# Mutating a minibinder against a KilA-N domain protein

Our target is a KilA-N domain-containing protein from unclassified Okeania, possibly just one domain of it.

Target sequence: MKIHYIEHSVGELVVTQCHSDGYINATKLARAYKNQTGKYKNPNSWFEKDRTNEYIELLSDKTRLEVYDLVQKKGEGKNQEVWIHPKLAVSFAMWLSPEFEMMVSEWVEQWLFTGKIPVISCPDNSAIKKPFPVSTFSFLLPPA

Starting minibinder: MTETKKEIIKDVNEIKSYKGFKSAKEFKRALYMLRTKYIFKGISMKDLDFLDKQIEKAVKERQ

Computed backbone of the complex, before any changes:
């Protein structure tokens, strides 16, 4: 089965997102942050925060995915990289910086729109007047 | 046995010995959170396979 990636430019680097499930390459995201800021933030430090653990447990409950499925290590040898669920990627980006939070949130938003079947224009003269509300992304629902 | 495998055994044993878990679900989740910690520390796939086997054994032993 052929895997398709969405390539997000961050300066001169590229952060990849899996087209089919939206998972984001956290290894490349951390590298992009270091390239842009000169600062390395170890993802283990983000993971050790109580808030992150609580979020992962809530996400696991809401998606019905095991924690095992939310964080995946893929590749061979020194090409092994960590891929994370899109909502978890937003949490990681938020911890990195406000700029990264906004950028990754937009990537997830764009991924959701590209996954929707295009709306076929209705020739009916009943005008479609509703703007897209900011909260159209169901996967960003507040925790219950 | 590698140093990482020795750490894995120690950490899994700490979870197995903790008496405060209220359910099998809570126990299993603790093991998967430990697994995630190792992933972010940069565990090799070989050592991750070892960890997964230790987790599977621990879950079966509790049942």
């Amino acid at each position: 089965m052929k895997i398709h990636y969405i390539e997000h430019s961050v300066g001169e680097l590229v952060v990849t997102q899996c087209h089919s499930d939206g998972y984001i390459n956290a290894t490349k995201l951390a590298r992009a942050y270091k390239n842009q800021t000169g600062k390395y933030k170890n993802p283990n430090s983000w993971f050790e925060k109580d808030r992150t653990n609580e979020y992962i447990e809530l996400l696991s409950d809401k998606t019905r995915l095991e924690v095992y499925d939310l964080v995946q290590k893929k590749g061979e040898g020194k090409n092994q990289e960590v891929w994370i669920h899109p909502k978890l990627a937003v949490s990681f980006a938020m911890w990195l910086s406000p700029e990264f939070e906004m950028m990754v949130s937009e990537w997830v938003e764009q991924w959701l729109f590209t996954g929707k079947i295009p709306v076929i224009s209705c020739p009916d003269n009943s005008a479609i007047k509703k703007p897209f509300p900011v909260s159209t992304f169901s996967f960003l629902l507040p925790p219950a | 046995m590698t140093e990482t495998k020795k750490e894995i055994i120690k950490d899994v044993n700490e979870i197995k010995s903790y008496k405060g878990f209220k359910s099998a679900k809570e126990f299993k989740r603790a093991l998967y959170m430990l697994r995630t910690k190792y992933i972010f520390k940069g565990i090799s796939m070989k050592d991750l396979d070892f960890l997964d086997k230790q987790i599977e054994k621990a879950v079966k032993e509790r049942q």

Nothing here has been assayed: every structure and every effect on binding is a model's prediction.

## E14L/M33F

Our first candidate carries the binder mutations E14L/M33F, and it underperforms the starting design in silico. Position 14, in helix 1, has no lasting target contact either way. In helix 2, M33 lies against the target's F47, N53, I56 and V67; phenylalanine keeps these and adds E57. The starting design remains the current lead.

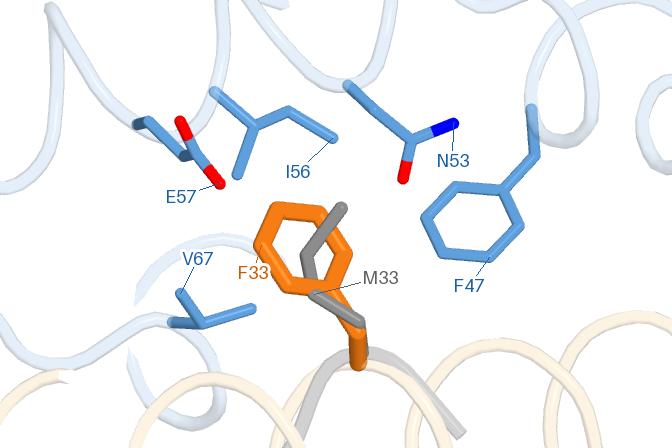
M33F beside target F47, N53, I56, E57 and V67, with the old side chain gray, the new orange and target residues blue. Dashes in these pictures mark polar contacts in a single prediction; the text follows the consensus of the predictions, so the two can differ.

## M33F

M33F alone is also computed to be unfavorable. The ring again reaches target E57, but binder I39 loses target V71, and binder M45 loses target K73. Perhaps a rigid ring is harder to accommodate here than flexible methionine. We keep the current lead.

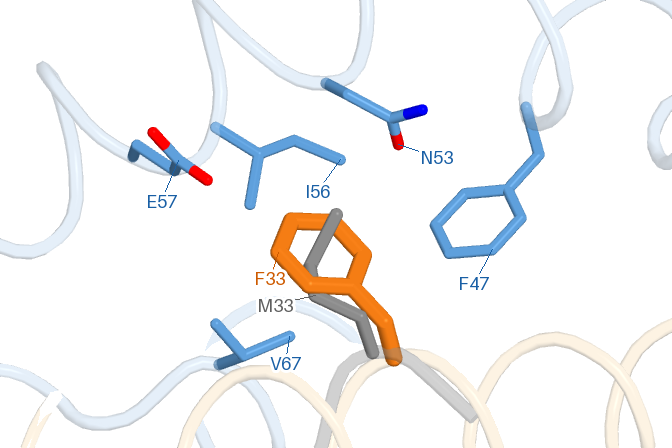
M33F with target F47, N53, I56, E57 and V67.

## D52I

With D52I, the candidate is far inferior by the score and is dropped. D52, in helix 3, only grazes target Y68, yet with isoleucine the model cannot place the binder reliably. So faint a contact doesn't explain so large a loss.

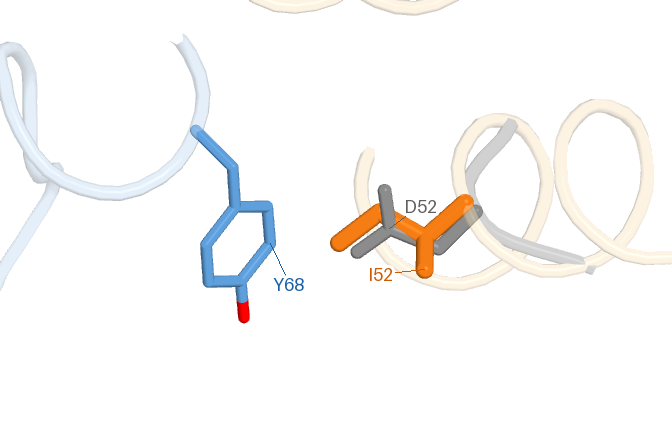
D52I overlaid on the earlier pose, near target Y68.

## M33F/M45F

Next, M33F/M45F underperforms in silico, and the current lead stays. M33 meets the patch around target F47, while M45, in helix 3, rests against target K73 and Q80. With both methionines turned aromatic, the binding mode becomes uncertain, so we can't say what either ring touches.

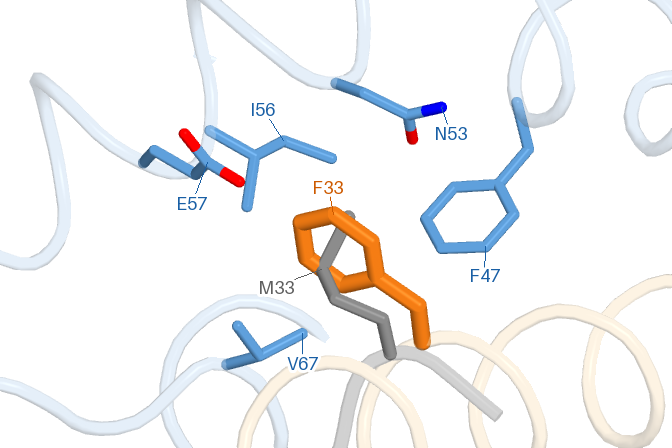
The M33F mutation of this pair, with target F47, N53, I56, E57 and V67.

## D52E

D52E is computed to be roughly neutral. The longer acid now lies against target Y68 and hydrogen-bonds to it, and binder R35 gains hydrogen bonds to the target backbone at Y68 and V71. Extra hydrogen bonds need not pay, possibly because they replace bonds to water. We don't carry it forward.

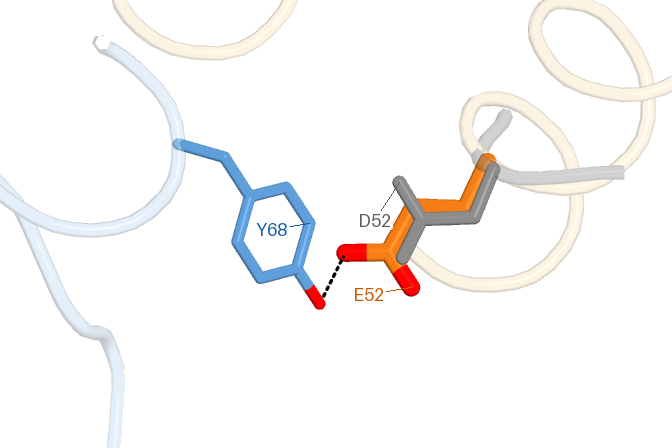
D52E beside target Y68.

## Y32D/F40L

Y32D/F40L, both in helix 2, outperforms the starting design in silico and becomes the current lead. Y32 lay against target E66 and V67. Aspartate keeps V67, contacts Y68 and hydrogen-bonds to its backbone, despite sitting near the like charge of E66.

At position 40, leucine keeps target P43, W46 and F47 but gives up phenylalanine's contacts with N44, V71 and V82. The binder shifts, perhaps into a better fit, but we can't credit either mutation alone.

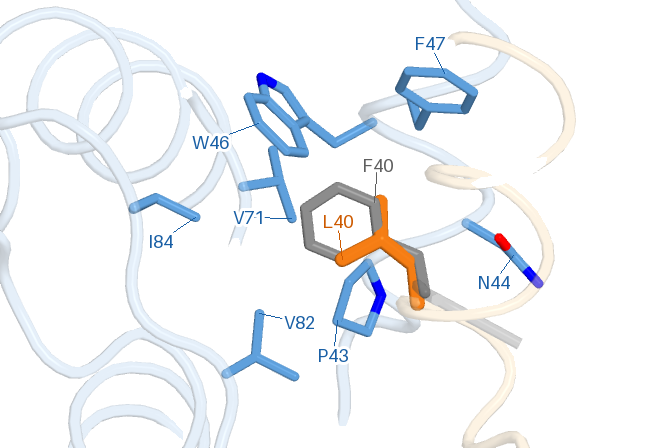
F40L among target P43, N44, W46, F47, V71, V82 and I84.

## K41L/M45D

K41L/M45D is computed to be strongly unfavorable, so we discard it. Position 41, in helix 2, trades target N44 for L112, and aspartate at 45 loses methionine's contacts with target K73 and Q80. As the binder moves, its D32 loses the backbone hydrogen bond and its L40 leaves target P43. The disturbance thus spreads beyond the mutated sites.

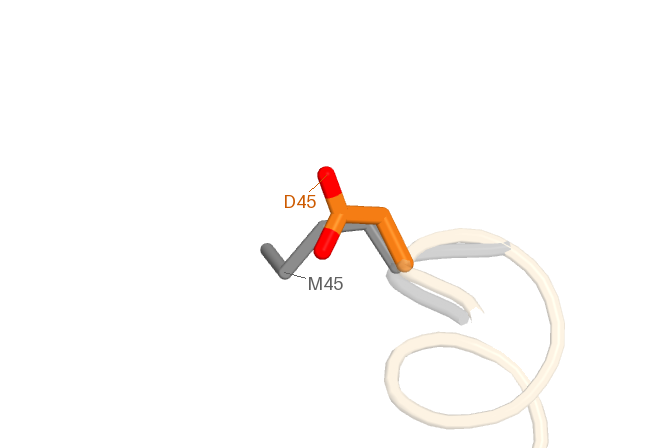
M45D, with the old binder overlaid on the new pose and no target residue close enough to draw.

## R29Q/D32E

By the score, R29Q/D32E is much inferior to the current lead, which we retain. Binder R29 touches target E57, hydrogen-bonds to S60 and forms a salt bridge with D61. Glutamine removes that charge, while glutamate at 32 lengthens an acid already near target E66. Either could explain why no dependable pose emerges.

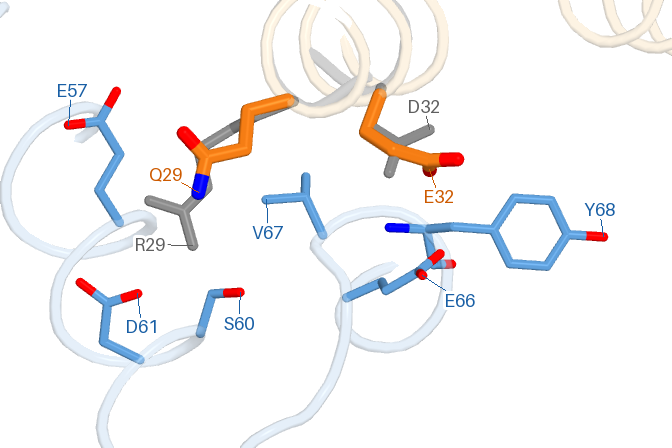
R29Q/D32E overlaid on the earlier pose, with target E57, S60, D61, E66, V67 and Y68.

## K28M

The single mutation K28M underperforms heavily in silico and is set aside. In the current lead, this helix 2 lysine forms a salt bridge with target E66; with methionine, the binder's placement is uncertain. The positive charge probably matters, and may also ease the repulsion between binder D32 and target E66.

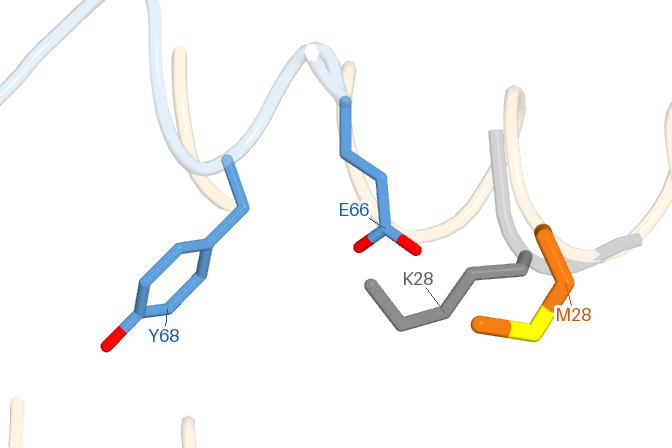
K28M overlaid on the earlier pose, near target E66 and Y68.

## L40K/K41R

For L40K/K41R, the computed effect is very unfavorable, and the current lead holds. Binder L40 sits against target P43, W46 and F47, and binder K41 against N44. The mutant has no trustworthy pose. A charge on that nonpolar patch is plausibly costly, though arginine may contribute too.

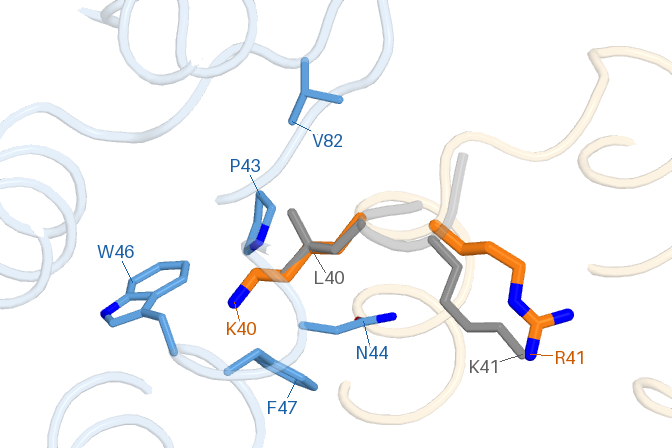
L40K/K41R overlaid on the earlier pose, with target P43, N44, W46, F47 and V82.

## K41R/D52E

K41R/D52E proves far inferior by the score, and we leave it behind. Both mutations preserve charge, at sites touching target N44 and, faintly, Y68, yet the model finds no convincing arrangement. D52E was neutral earlier, which casts suspicion on arginine, but that was in a different background.

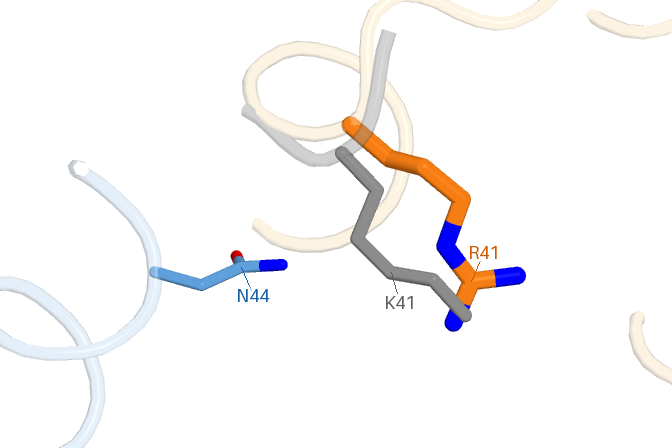
K41R overlaid on the earlier pose, beside target N44.

## L40T/M45Q

In silico, L40T/M45Q underperforms by a wide margin and is not kept. Threonine hydrogen-bonds to target N44 and retains F47, but loses P43 and W46. Glutamine hydrogen-bonds to target K73 and touches E76 instead of Q80.

The binder shifts: its D32 loses the bond to target Y68, and its I43 switches backbone partners from target K73 to Q80. Binder R29 gains a bond to the target's E57 backbone, and binder I39 reaches target K73. Apparently these gains don't replace the lost packing and bonds.

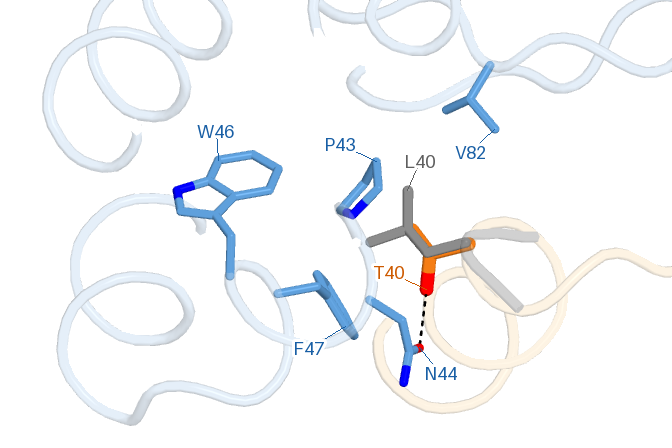
L40T with target P43, N44, W46, F47 and V82.

## M33F

M33F, now added to Y32D/F40L, is computed to make little difference, so the current lead keeps methionine. The ring contacts target F47, N53, I56, V67 and E57, as it did earlier, and the pose shifts. Its cost seems to depend on the surrounding binder residues.

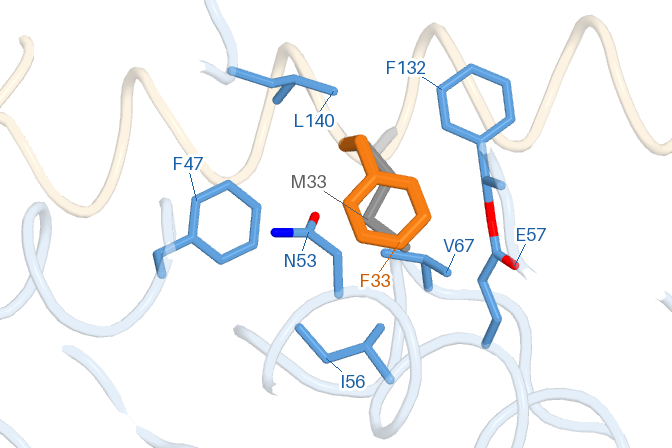
M33F, with the old binder overlaid on the new pose, among target F47, N53, I56, E57, V67, F132 and L140.

## T36N/I43T

T36N/I43T is markedly inferior by the score, and we move on without it. Binder T36, in helix 2, touches target F47 and V71, while I43, in the following loop, makes a backbone hydrogen bond to target K73. The mutant cannot be positioned with confidence. Asparagine may suit those nonpolar neighbors poorly, or threonine may disturb the loop.

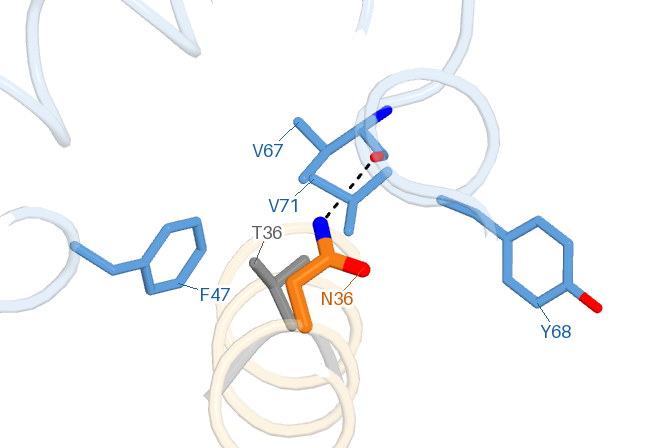
T36N with target F47, V67, Y68 and V71.

## T36I

T36I is computed to be favorable and becomes the current lead. Its partners remain target F47 and V71, with a shift in pose. Isoleucine keeps threonine's branched shape but replaces the hydroxyl with hydrocarbon, which likely complements this greasy surface better.

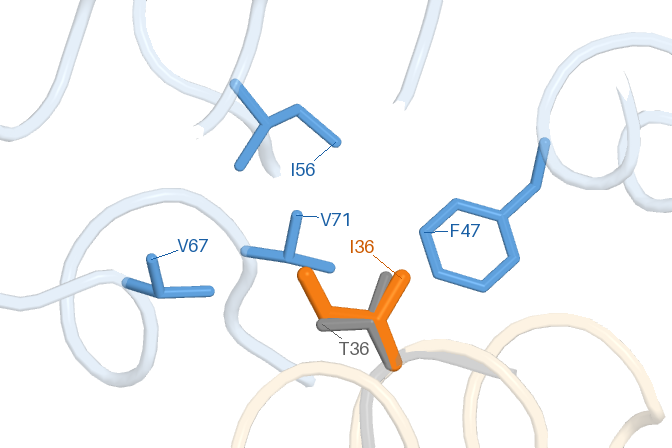
T36I among target F47, I56, V67 and V71.

## M33L/K37Y

M33L/K37Y sharply underperforms the current lead in silico and is dropped. Leucine keeps target F47, I56 and V67 but loses N53 and E57, which methionine reaches in this background. Tyrosine at 37, in helix 2, touches target F47 just as lysine did. Shorter reach or lost charge could be responsible.

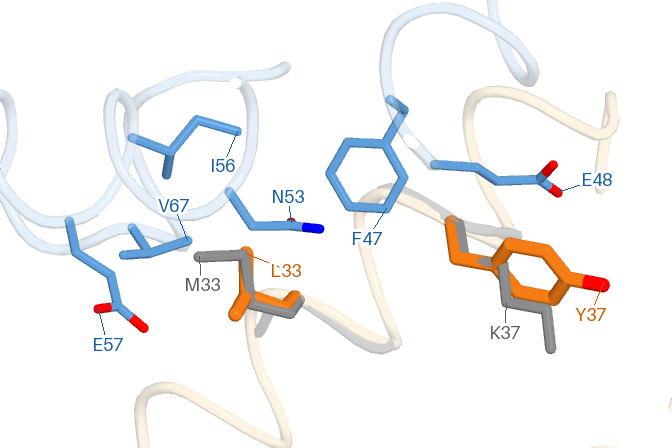
M33L/K37Y with target F47, E48, N53, I56, E57 and V67.

## R35L

R35L comes out far inferior by the score, leaving the current lead unchanged. Binder R35, in helix 2, lies against target Y68; with leucine, no reliable pose is found. Arginine's length and flat, charged tip may suit that aromatic ring better.

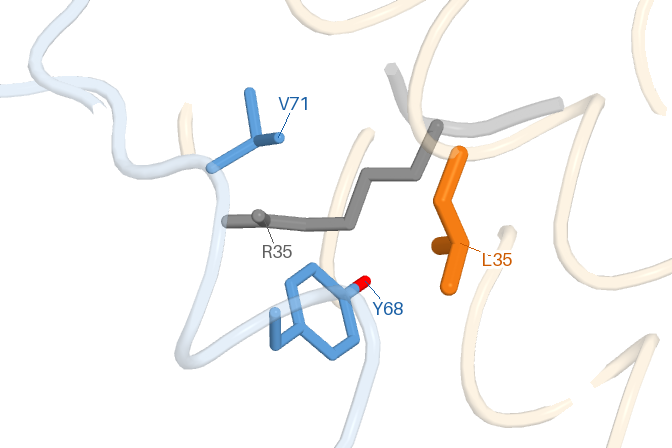
R35L overlaid on the earlier pose, near target Y68 and V71.

## What this target wants

The best design overall carries Y32D/T36I/F40L. It far outperforms the start in silico, and its interface is predicted with confidence.

Final sequence: MTETKKEIIKDVNEIKSYKGFKSAKEFKRALDMLRIKYILKGISMKDLDFLDKQIEKAVKERQ

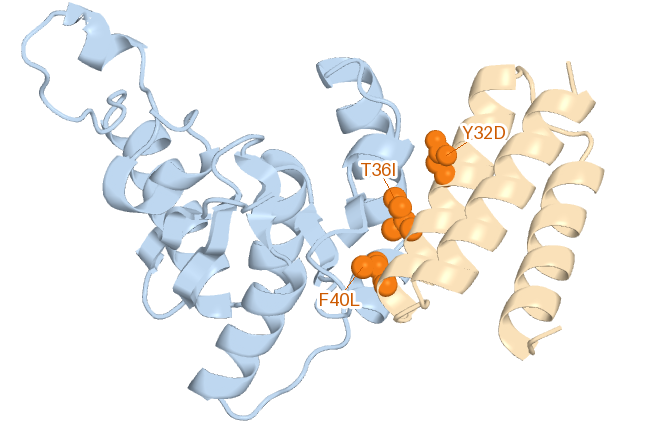
The final complex, with the target pale blue, the binder pale orange and the changed side chains as orange spheres.

The predictions favor a helix 2 that covers target F47 with nonpolar side chains: flexible methionine at binder position 33, isoleucine at 36 and leucine at 40. Binder I39 extends this patch to target V71 and V82. Beyond the helix, the backbone of binder I43 and the side chains of M45 and L48 meet target K73.

Around that core, they favor positive binder residues: K25 and R29 facing target D61, K28 facing E66, and R35 against Y68. Binder D32 bonds to the target's Y68 backbone, though its benefit is computed only together with L40.

The predictions argue against nonpolar replacements for binder K28, R35 or D52, and show no gain from phenylalanine at 33. More tentatively, since these mutations come in pairs, they disfavor polar side chains at 36, 40 and 45, and replacing R29 or K41.